Engineer: The target is the zinc ribbon domain-containing regulatory protein FmdB, from bacteria: MKFLYKFACFDCRVAFKRRATKESNTGSTWQADSEVVHNCPNCGRRMAFLGRNFRAPKQSDKNRWQSAMLLWEAGFRYCGSGYHEDPALPESKAEAIEFIKNNLSHTQRIASGSCWEKYI

The starting binder is an antibody Fv: VH: QITLKESGPTLVKPTQTLTLTCTVSGFSLTKYAVNWIRQPPGKALEWLGVIYVNGSKLYNAAFMSRLTITKDNSKNQVVLTMNNMDPVDTATYYCARVKVLVEVAVLAYWGQGTLVTVSS VL: DIQMTQSPSSLSASVGDRVTITCKASQDIGGGLAWYQQKPGKAPKLLIYDASTRATGVPDRFSGSGYGTDFTFTISSLQPEDIATYFCQQKDSPYYTFGQGTKLEIK

Modelled complex:
Amino acid sequence: MKFLYKFACFDCRVAFKRRATKESNTGSTWQADSEVVHNCPNCGRRMAFLGRNFRAPKQSDKNRWQSAMLLWEAGFRYCGSGYHEDPALPESKAEAIEFIKNNLSHTQRIASGSCWEKYI
Amino acid sequence: QITLKESGPTLVKPTQTLTLTCTVSGFSLTKYAVNWIRQPPGKALEWLGVIYVNGSKLYNAAFMSRLTITKDNSKNQVVLTMNNMDPVDTATYYCARVKVLVEVAVLAYWGQGTLVTVSS
Amino acid sequence: DIQMTQSPSSLSASVGDRVTITCKASQDIGGGLAWYQQKPGKAPKLLIYDASTRATGVPDRFSGSGYGTDFTFTISSLQPEDIATYFCQQKDSPYYTFGQGTKLEIK
Repeated sequence: MKFLYKFACFDCRVAFKRRATKESNTGSTWQADSEVVHNCPNCGRRMAFLGRNFRAPKQSDKNRWQSAMLLWEAGFRYCGSGYHEDPALPESKAEAIEFIKNNLSHTQRIASGSCWEKYI
Repeated sequence: QITLKESGPTLVKPTQTLTLTCTVSGFSLTKYAVNWIRQPPGKALEWLGVIYVNGSKLYNAAFMSRLTITKDNSKNQVVLTMNNMDPVDTATYYCARVKVLVEVAVLAYWGQGTLVTVSS
Repeated sequence: DIQMTQSPSSLSASVGDRVTITCKASQDIGGGLAWYQQKPGKAPKLLIYDASTRATGVPDRFSGSGYGTDFTFTISSLQPEDIATYFCQQKDSPYYTFGQGTKLEIK
């Protein structure tokens, strides 16, 4: 399946659609990581892989961007076909902190190396 | 209004060093990277390099041995320096900034360009 | 480096004709391709991004398609003001690379 995935620069609060697999026919809606490195066109730093379903907030919406960053750090990805029974990922910082504490078994929490412990 | 304007000499001799200045307005160099692109007469555009918001740079490998990009954020200036000019370097030189659209960055803001002729 | 090969290099067509230009990438770039219009003595103007999405204010007669390595740009009904050079640009890597361009002339 040929997918474009969302990569974000949290410092610049921008996101971009990019391929995440070296071969274009090998992607999945459940992709947890990227095989391809993409750098921010503004700051040059490596961008975070958020998943196919991420929708970038307005650059000025710091609260929604902070929510996305916290969820990403905790191992959540914006992934899947939309037919799972777990609650939707929140869109505010305060909701994200509470959500992470209560949803460690969430279907969309698929990445390793989570940093969620710094929020407890 | 976002603008970029290239300025500098229009004629240089072979082996001399070219210095071009891109003066920007309507945005901050602390928030957006600036790219340099050139176009030899009748030929394709060539991306030369970028200076990122934090001052780090990435150069096209074909030019990196003789190319330097610097900036002064307080003066709204980005400076291109290219050593050892040759007649094949005759081109229109542009500075450009990306426009961040919904989940994409494109080179949408260009200066009008300055033609630099390299000849004896 | 990702090379972009564009064809044809020049094209002559009548007002009202359908015009098609192709661009081929040397490696898979997904949908990371843009199309630009450049009139003589002017900076390039963005027309299409993400292979198929029109930029704001771009007329409906301009369209794009493709994914991976093969991309197509189409003007559905050529207008006199469309005389320009058209080129593609990849943005799948930190190096931007451009097609060599297609000069479009009106008969």

Where do they meet?

Analyst: The heavy chain covers the target's P41–G44 loop and strand residues K6, V14, F16 and K17. The light chain faces F3, L4 and the basic K2, K17, R18 and R19. Numbering is sequential along each chain, and residues without a chain label are the target's. Every structure and change in binding here is computed, not measured.

Engineer: With heavy-chain Y52M + light-chain Q27Y, would the complex be more or less stable?

Analyst: Far less stable, by prediction. Heavy-chain Y52 lies against P41 through G44, while light-chain Q27 only grazes R19. The candidate has no reliable pose. Losing the aromatic ring is a plausible cause, but neither mutation is isolated.

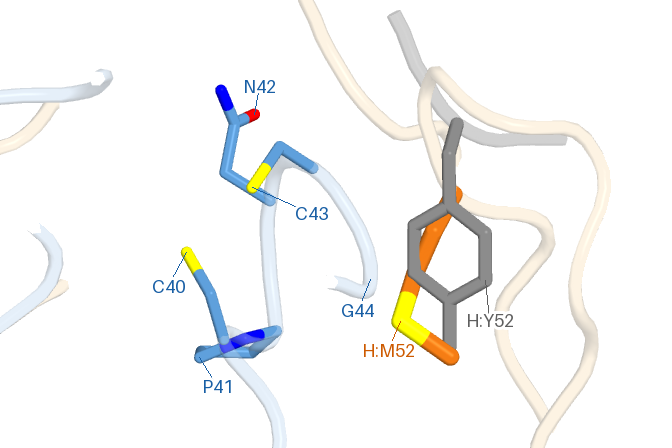
Heavy-chain Y52M beside C40–G44, with the old side chain gray, the new one orange and target residues blue. The close-ups each come from a single predicted structure, whose polar contacts are dashed; only those that persist from model to model count as bonds in the text.

Engineer: Is binding enhanced by heavy-chain V53G + light-chain G30Y?

Analyst: Yes, predicted binding is enhanced, making this the incumbent, the design to beat. Light-chain G30 hardly reaches R19, whereas tyrosine rests against K2, F3 and L4. Heavy-chain G53 gives up valine's packing but keeps the backbone hydrogen bond with N42, and heavy-chain A33 and N54 gain backbone bonds with N42 and C43, respectively. Both added surface and a closer loop fit may contribute.

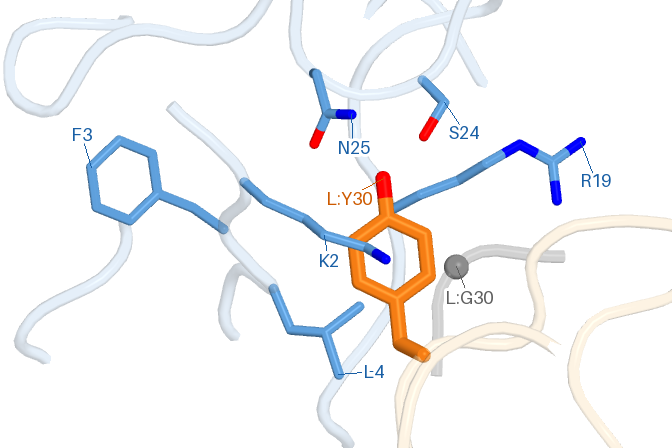
Light-chain G30Y beside target K2, F3, L4 and R19.

Engineer: Does binding survive heavy-chain K31R + V98T + light-chain Y30D + D92Y intact?

Analyst: No, it weakens greatly in the model. Heavy-chain T98 gains a hydrogen bond to N42, but heavy-chain R31 sits near the like-charged R13. Light-chain D30 trades packing for salt bridges with K2 and R19, while light-chain Y92 loses aspartate's bridge to R19. Heavy-chain E103 also loses its bonds to K6, K17 and A56, so several causes are possible.

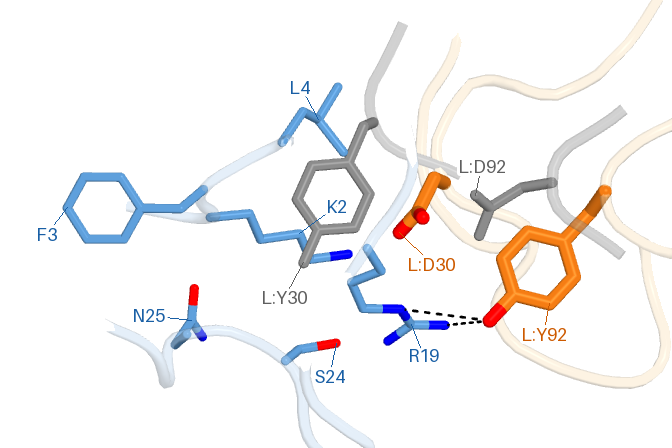
Light-chain Y30D + D92Y beside target K2, L4 and R19.

Engineer: Should I expect heavy-chain Y32Q + N54I + light-chain Y30Q + D92K to boost binding?

Analyst: No, expect a steep decline, with no dependable pose. In the incumbent, the two tyrosines contact N42 and K2–L4, and heavy-chain N54 hydrogen-bonds to C43. Light-chain D92K reverses a charge paired with R19, which could add repulsion.

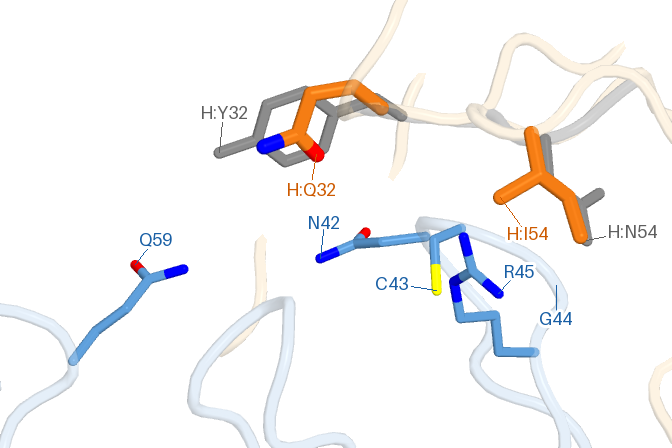
Heavy-chain Y32Q + N54I beside target N42–R45.

Engineer: Does light-chain Y30D alone hurt binding?

Analyst: Yes, it badly hurts predicted binding. Aspartate forms salt bridges with K2 and R19 and still touches L4, but loses the ring's packing against K2 and F3. Heavy-chain N54 also loses contacts with C43 and G44. In this setting, matching charges apparently cannot cover those losses.

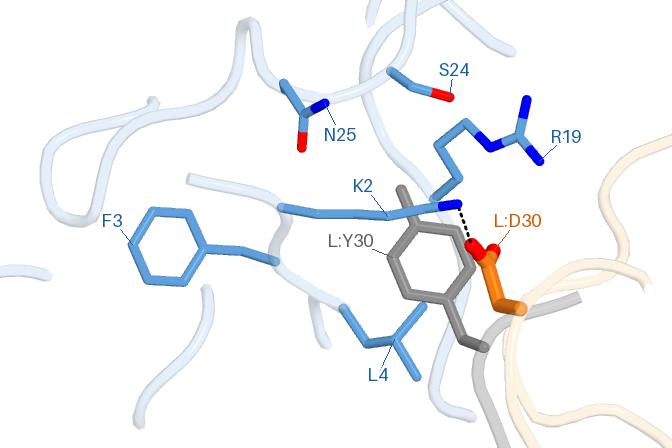
Light-chain Y30D beside target K2, F3, L4 and R19.

Engineer: Would heavy-chain A33S + Y52F + V100I + light-chain D92Y make the complex more or less stable?

Analyst: Much less stable, as modelled. These mutations alter residues contacting the P41–G44 loop, V14 and F16, and remove a charged partner of R19. Without a trustworthy pose, contacts cannot identify the cause.

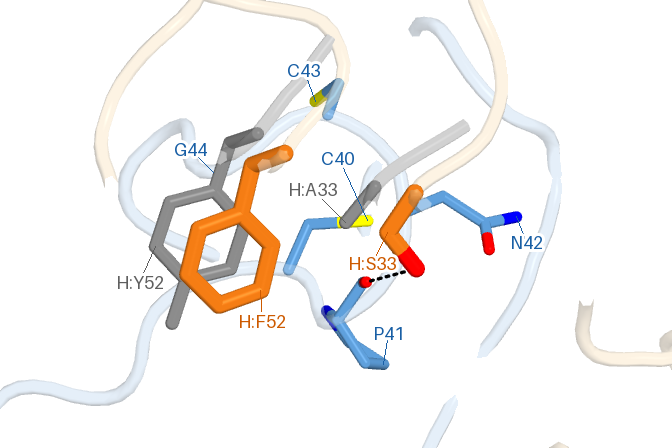
Heavy-chain A33S + Y52F beside target C40–G44.

Engineer: Does light-chain D28Y enhance binding?

Analyst: No, computed binding is essentially unaltered, and the incumbent stays. A salt bridge with K2 becomes packing against it, while light-chain Y30 loses touch with F3. The exchange seems roughly even.

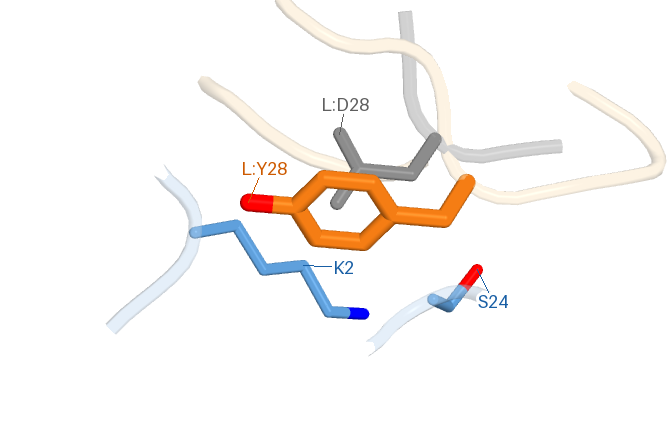
Light-chain D28Y beside target K2 and S24.

Engineer: Does binding survive heavy-chain K31Y + A33G + E103G + light-chain Y30M?

Analyst: No, it is predicted to weaken sharply, and the pose is uncertain. Heavy-chain E103 loses the side chain that pairs with K6, heavy-chain A33 its methyl near N42, and light-chain Y30 its ring. Two new glycines might also loosen backbone bonds to K17 and N42.

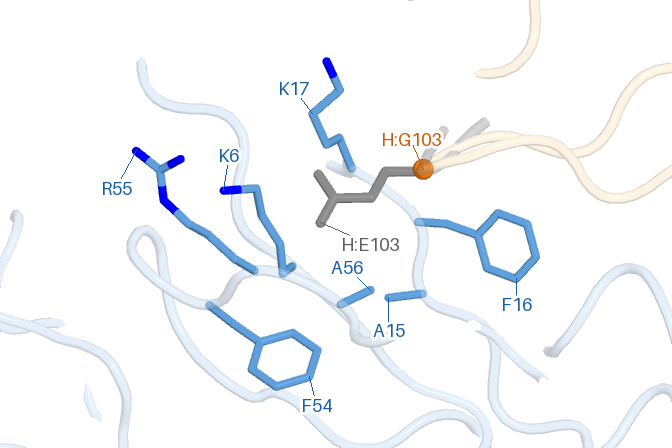
Heavy-chain E103G beside target K6, A15, K17 and A56.

Engineer: Should I expect a boost from light-chain G32F?

Analyst: Yes, a boost is predicted, and this becomes the incumbent. Glycine makes no lasting contact, whereas phenylalanine lies against L4, K17 and R18. Lysine and arginine have long nonpolar stems that can support a ring. That packing probably outweighs the losses, which include the salt bridge from heavy-chain E103 to K6.

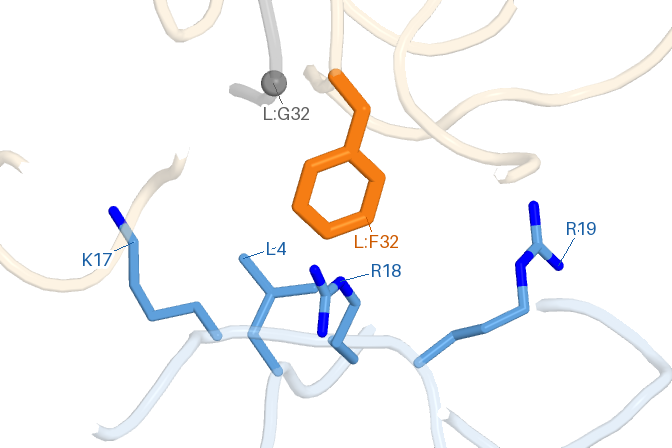
Light-chain G32F beside target L4, K17 and R18.

Engineer: Does heavy-chain Y32S + N54D + A105W + light-chain K91L hurt binding?

Analyst: No, it helps in the model, and all four carry forward. Heavy-chain W105 reaches R18 as well as F16 and P41, and heavy-chain D54 adds contact with the oppositely charged R45, although heavy-chain S32 now barely meets N42. Light-chain L91 removes a positive charge near this basic surface and gains a backbone hydrogen bond to R18. Heavy-chain E103 regains its K6 bridge. No single mutation can take the credit.

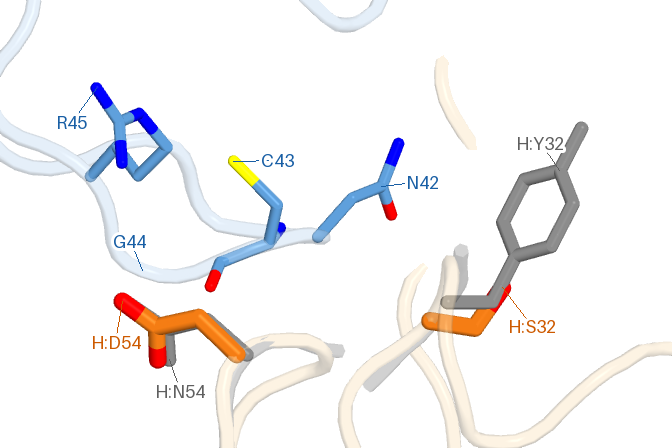
Heavy-chain Y32S + N54D beside target N42–R45.

Engineer: With heavy-chain D54T + E103D + light-chain Y30W + D92Q, is the complex more or less stable?

Analyst: About equally stable by prediction, so the incumbent holds. Salt bridges to K6 and R19 disappear, but backbone bonds to K17 and R18 persist, heavy-chain T54 hydrogen-bonds to C43, and light-chain W30 extends the packing to S24. Those bridges seem dispensable in this combination.

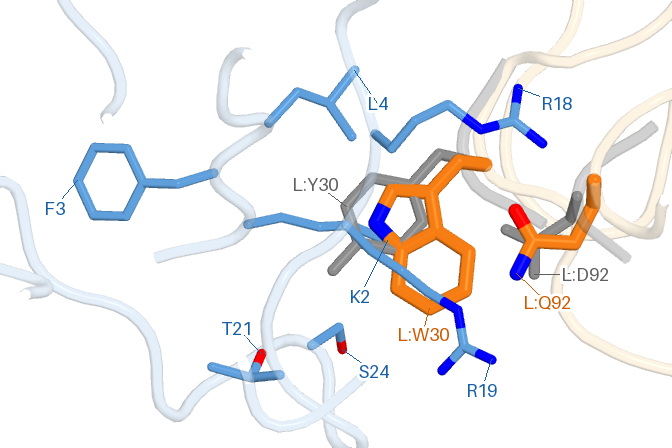
Light-chain Y30W + D92Q beside target K2, R18, R19 and S24.

Engineer: Is binding enhanced by heavy-chain S32Y + V102D + W105A + light-chain Y30D?

Analyst: No, modelled binding is essentially unaltered, and nothing carries forward. Heavy-chain A105 loses R18, heavy-chain Y32 regains N42, and heavy-chain D102 skims K17. Light-chain D30 again swaps packing for salt bridges, while light-chain D92 gains one with R18. The gains, or the presence of light-chain F32, may cushion the lost rings.

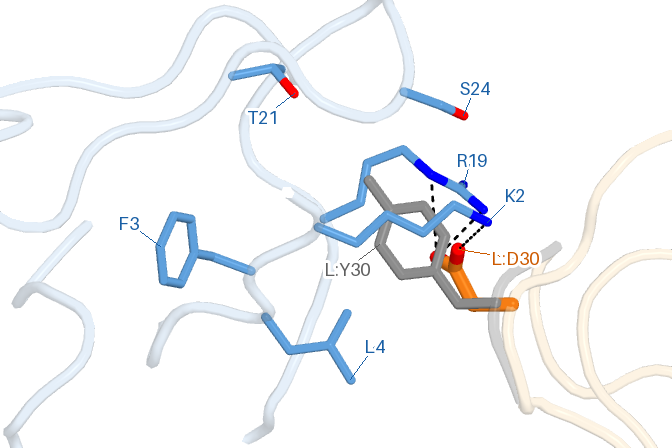
Light-chain Y30D beside target K2, L4 and R19.

Engineer: Does binding come through heavy-chain G53P + light-chain F32M + D50T + L91H intact?

Analyst: No, predicted binding weakens severely. Proline has no backbone NH to donate, and heavy-chain P53 loses the N42 hydrogen bond, while heavy-chain D54 loses C43 and G44. Light-chain M32 retains only K17, and light-chain T50 forfeits the K17 salt bridge, though light-chain H91 keeps the R18 bond. Either chain could be responsible.

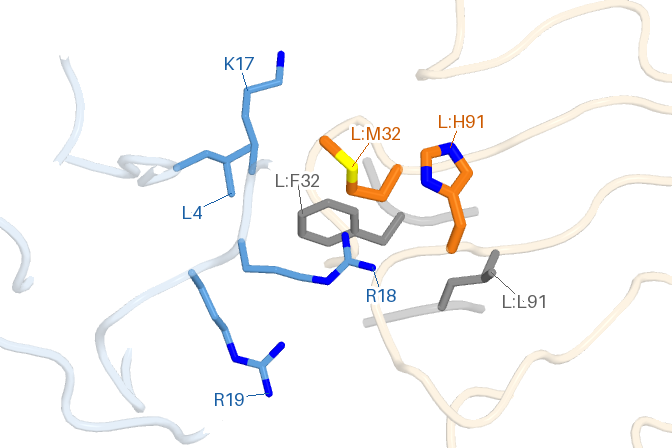
Light-chain F32M + L91H beside target L4, K17 and R18.

Engineer: Should I expect heavy-chain K31Y + S32I + W105A + light-chain Y30D to boost binding?

Analyst: No, expect a decline. Heavy-chain Y31 remains peripheral and heavy-chain I32 contacts N42, but heavy-chain A105 loses R18. Light-chain D30 pairs with K2 and R19 but loses L4. This time light-chain D92 gains no R18 bridge, perhaps leaving less compensation.

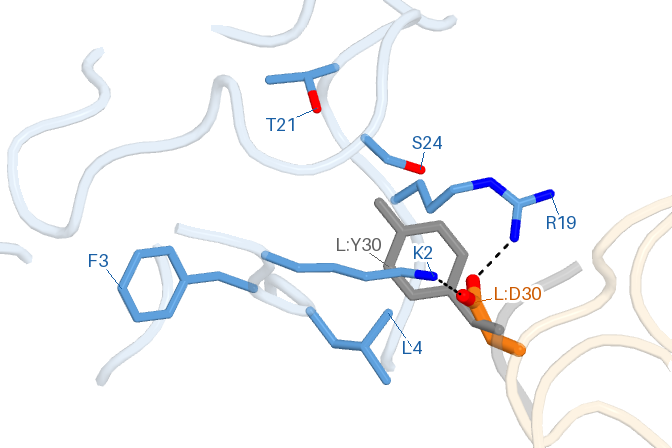
Light-chain Y30D with target K2–L4, R19 and S24.

Engineer: Does heavy-chain A33H hurt binding?

Analyst: Yes, computed binding suffers greatly. Alanine sits against N42 and shares a backbone hydrogen bond with it. Histidine is probably too bulky, though there is no reliable pose to confirm that.

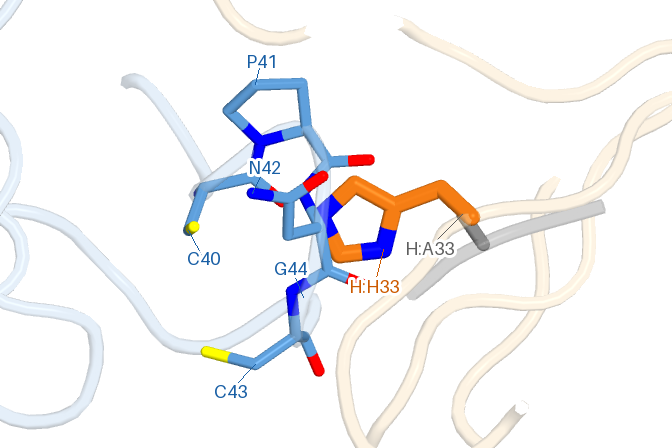
Heavy-chain A33H, laid onto the incumbent's pose, beside target C40–G44.

Engineer: Would light-chain I29V make the complex more or less stable?

Analyst: About equally stable in the model, so the incumbent remains. Both side chains merely brush R19, presumably leaving little to gain or lose.

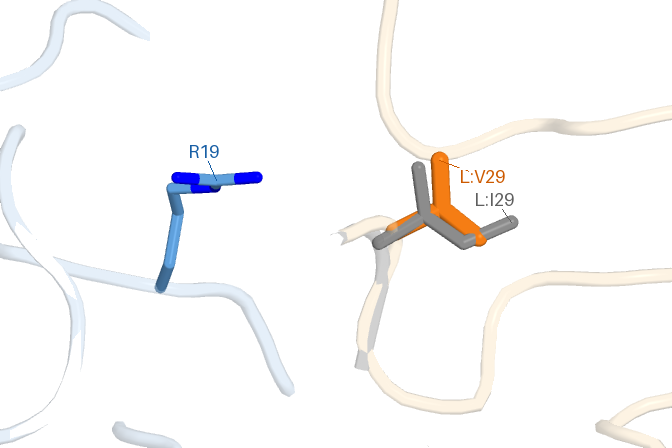
Light-chain I29V beside target R19.

Engineer: Which design ranks best overall?

Analyst: The one carrying heavy-chain Y32S + V53G + N54D + A105W + light-chain G30Y + G32F + K91L. It has a confidently modelled interface and is predicted to bind far better than the start: VH: QITLKESGPTLVKPTQTLTLTCTVSGFSLTKSAVNWIRQPPGKALEWLGVIYGDGSKLYNAAFMSRLTITKDNSKNQVVLTMNNMDPVDTATYYCARVKVLVEVWVLAYWGQGTLVTVSS VL: DIQMTQSPSSLSASVGDRVTITCKASQDIYGFLAWYQQKPGKAPKLLIYDASTRATGVPDRFSGSGYGTDFTFTISSLQPEDIATYFCQQLDSPYYTFGQGTKLEIK

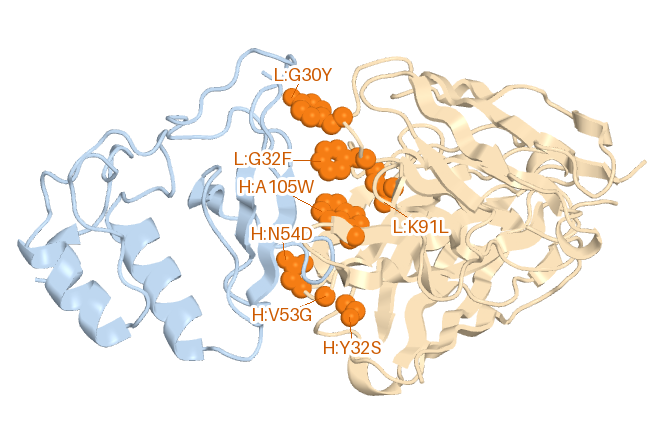
The final complex, with the target pale blue, the binder pale orange and side chains that differ from the start as orange spheres.

Engineer: What does this target want from a binder?

Analyst: The predictions favor aromatic packing against L4 and the surrounding basic side chains. Light-chain F32 has the clearest support, alongside tyrosine or tryptophan at light-chain 30. At the P41–G44 loop, they favor small heavy-chain A33 and G53 making backbone bonds, with heavy-chain Y52, D54 and W105 packing nearby and neutral light-chain L91 by R18, though that evidence comes mostly from combined mutations.

Acidic heavy-chain E103 and light-chain D50 and D92 complement K6, K17 and R19, but some salt bridges appear replaceable. Avoid bulk at heavy-chain 33, and be wary of proline at heavy-chain 53 or added positive charge. Aspartate at light-chain 30 is risky: its predicted cost is large alone, and it breaks even in just one combination.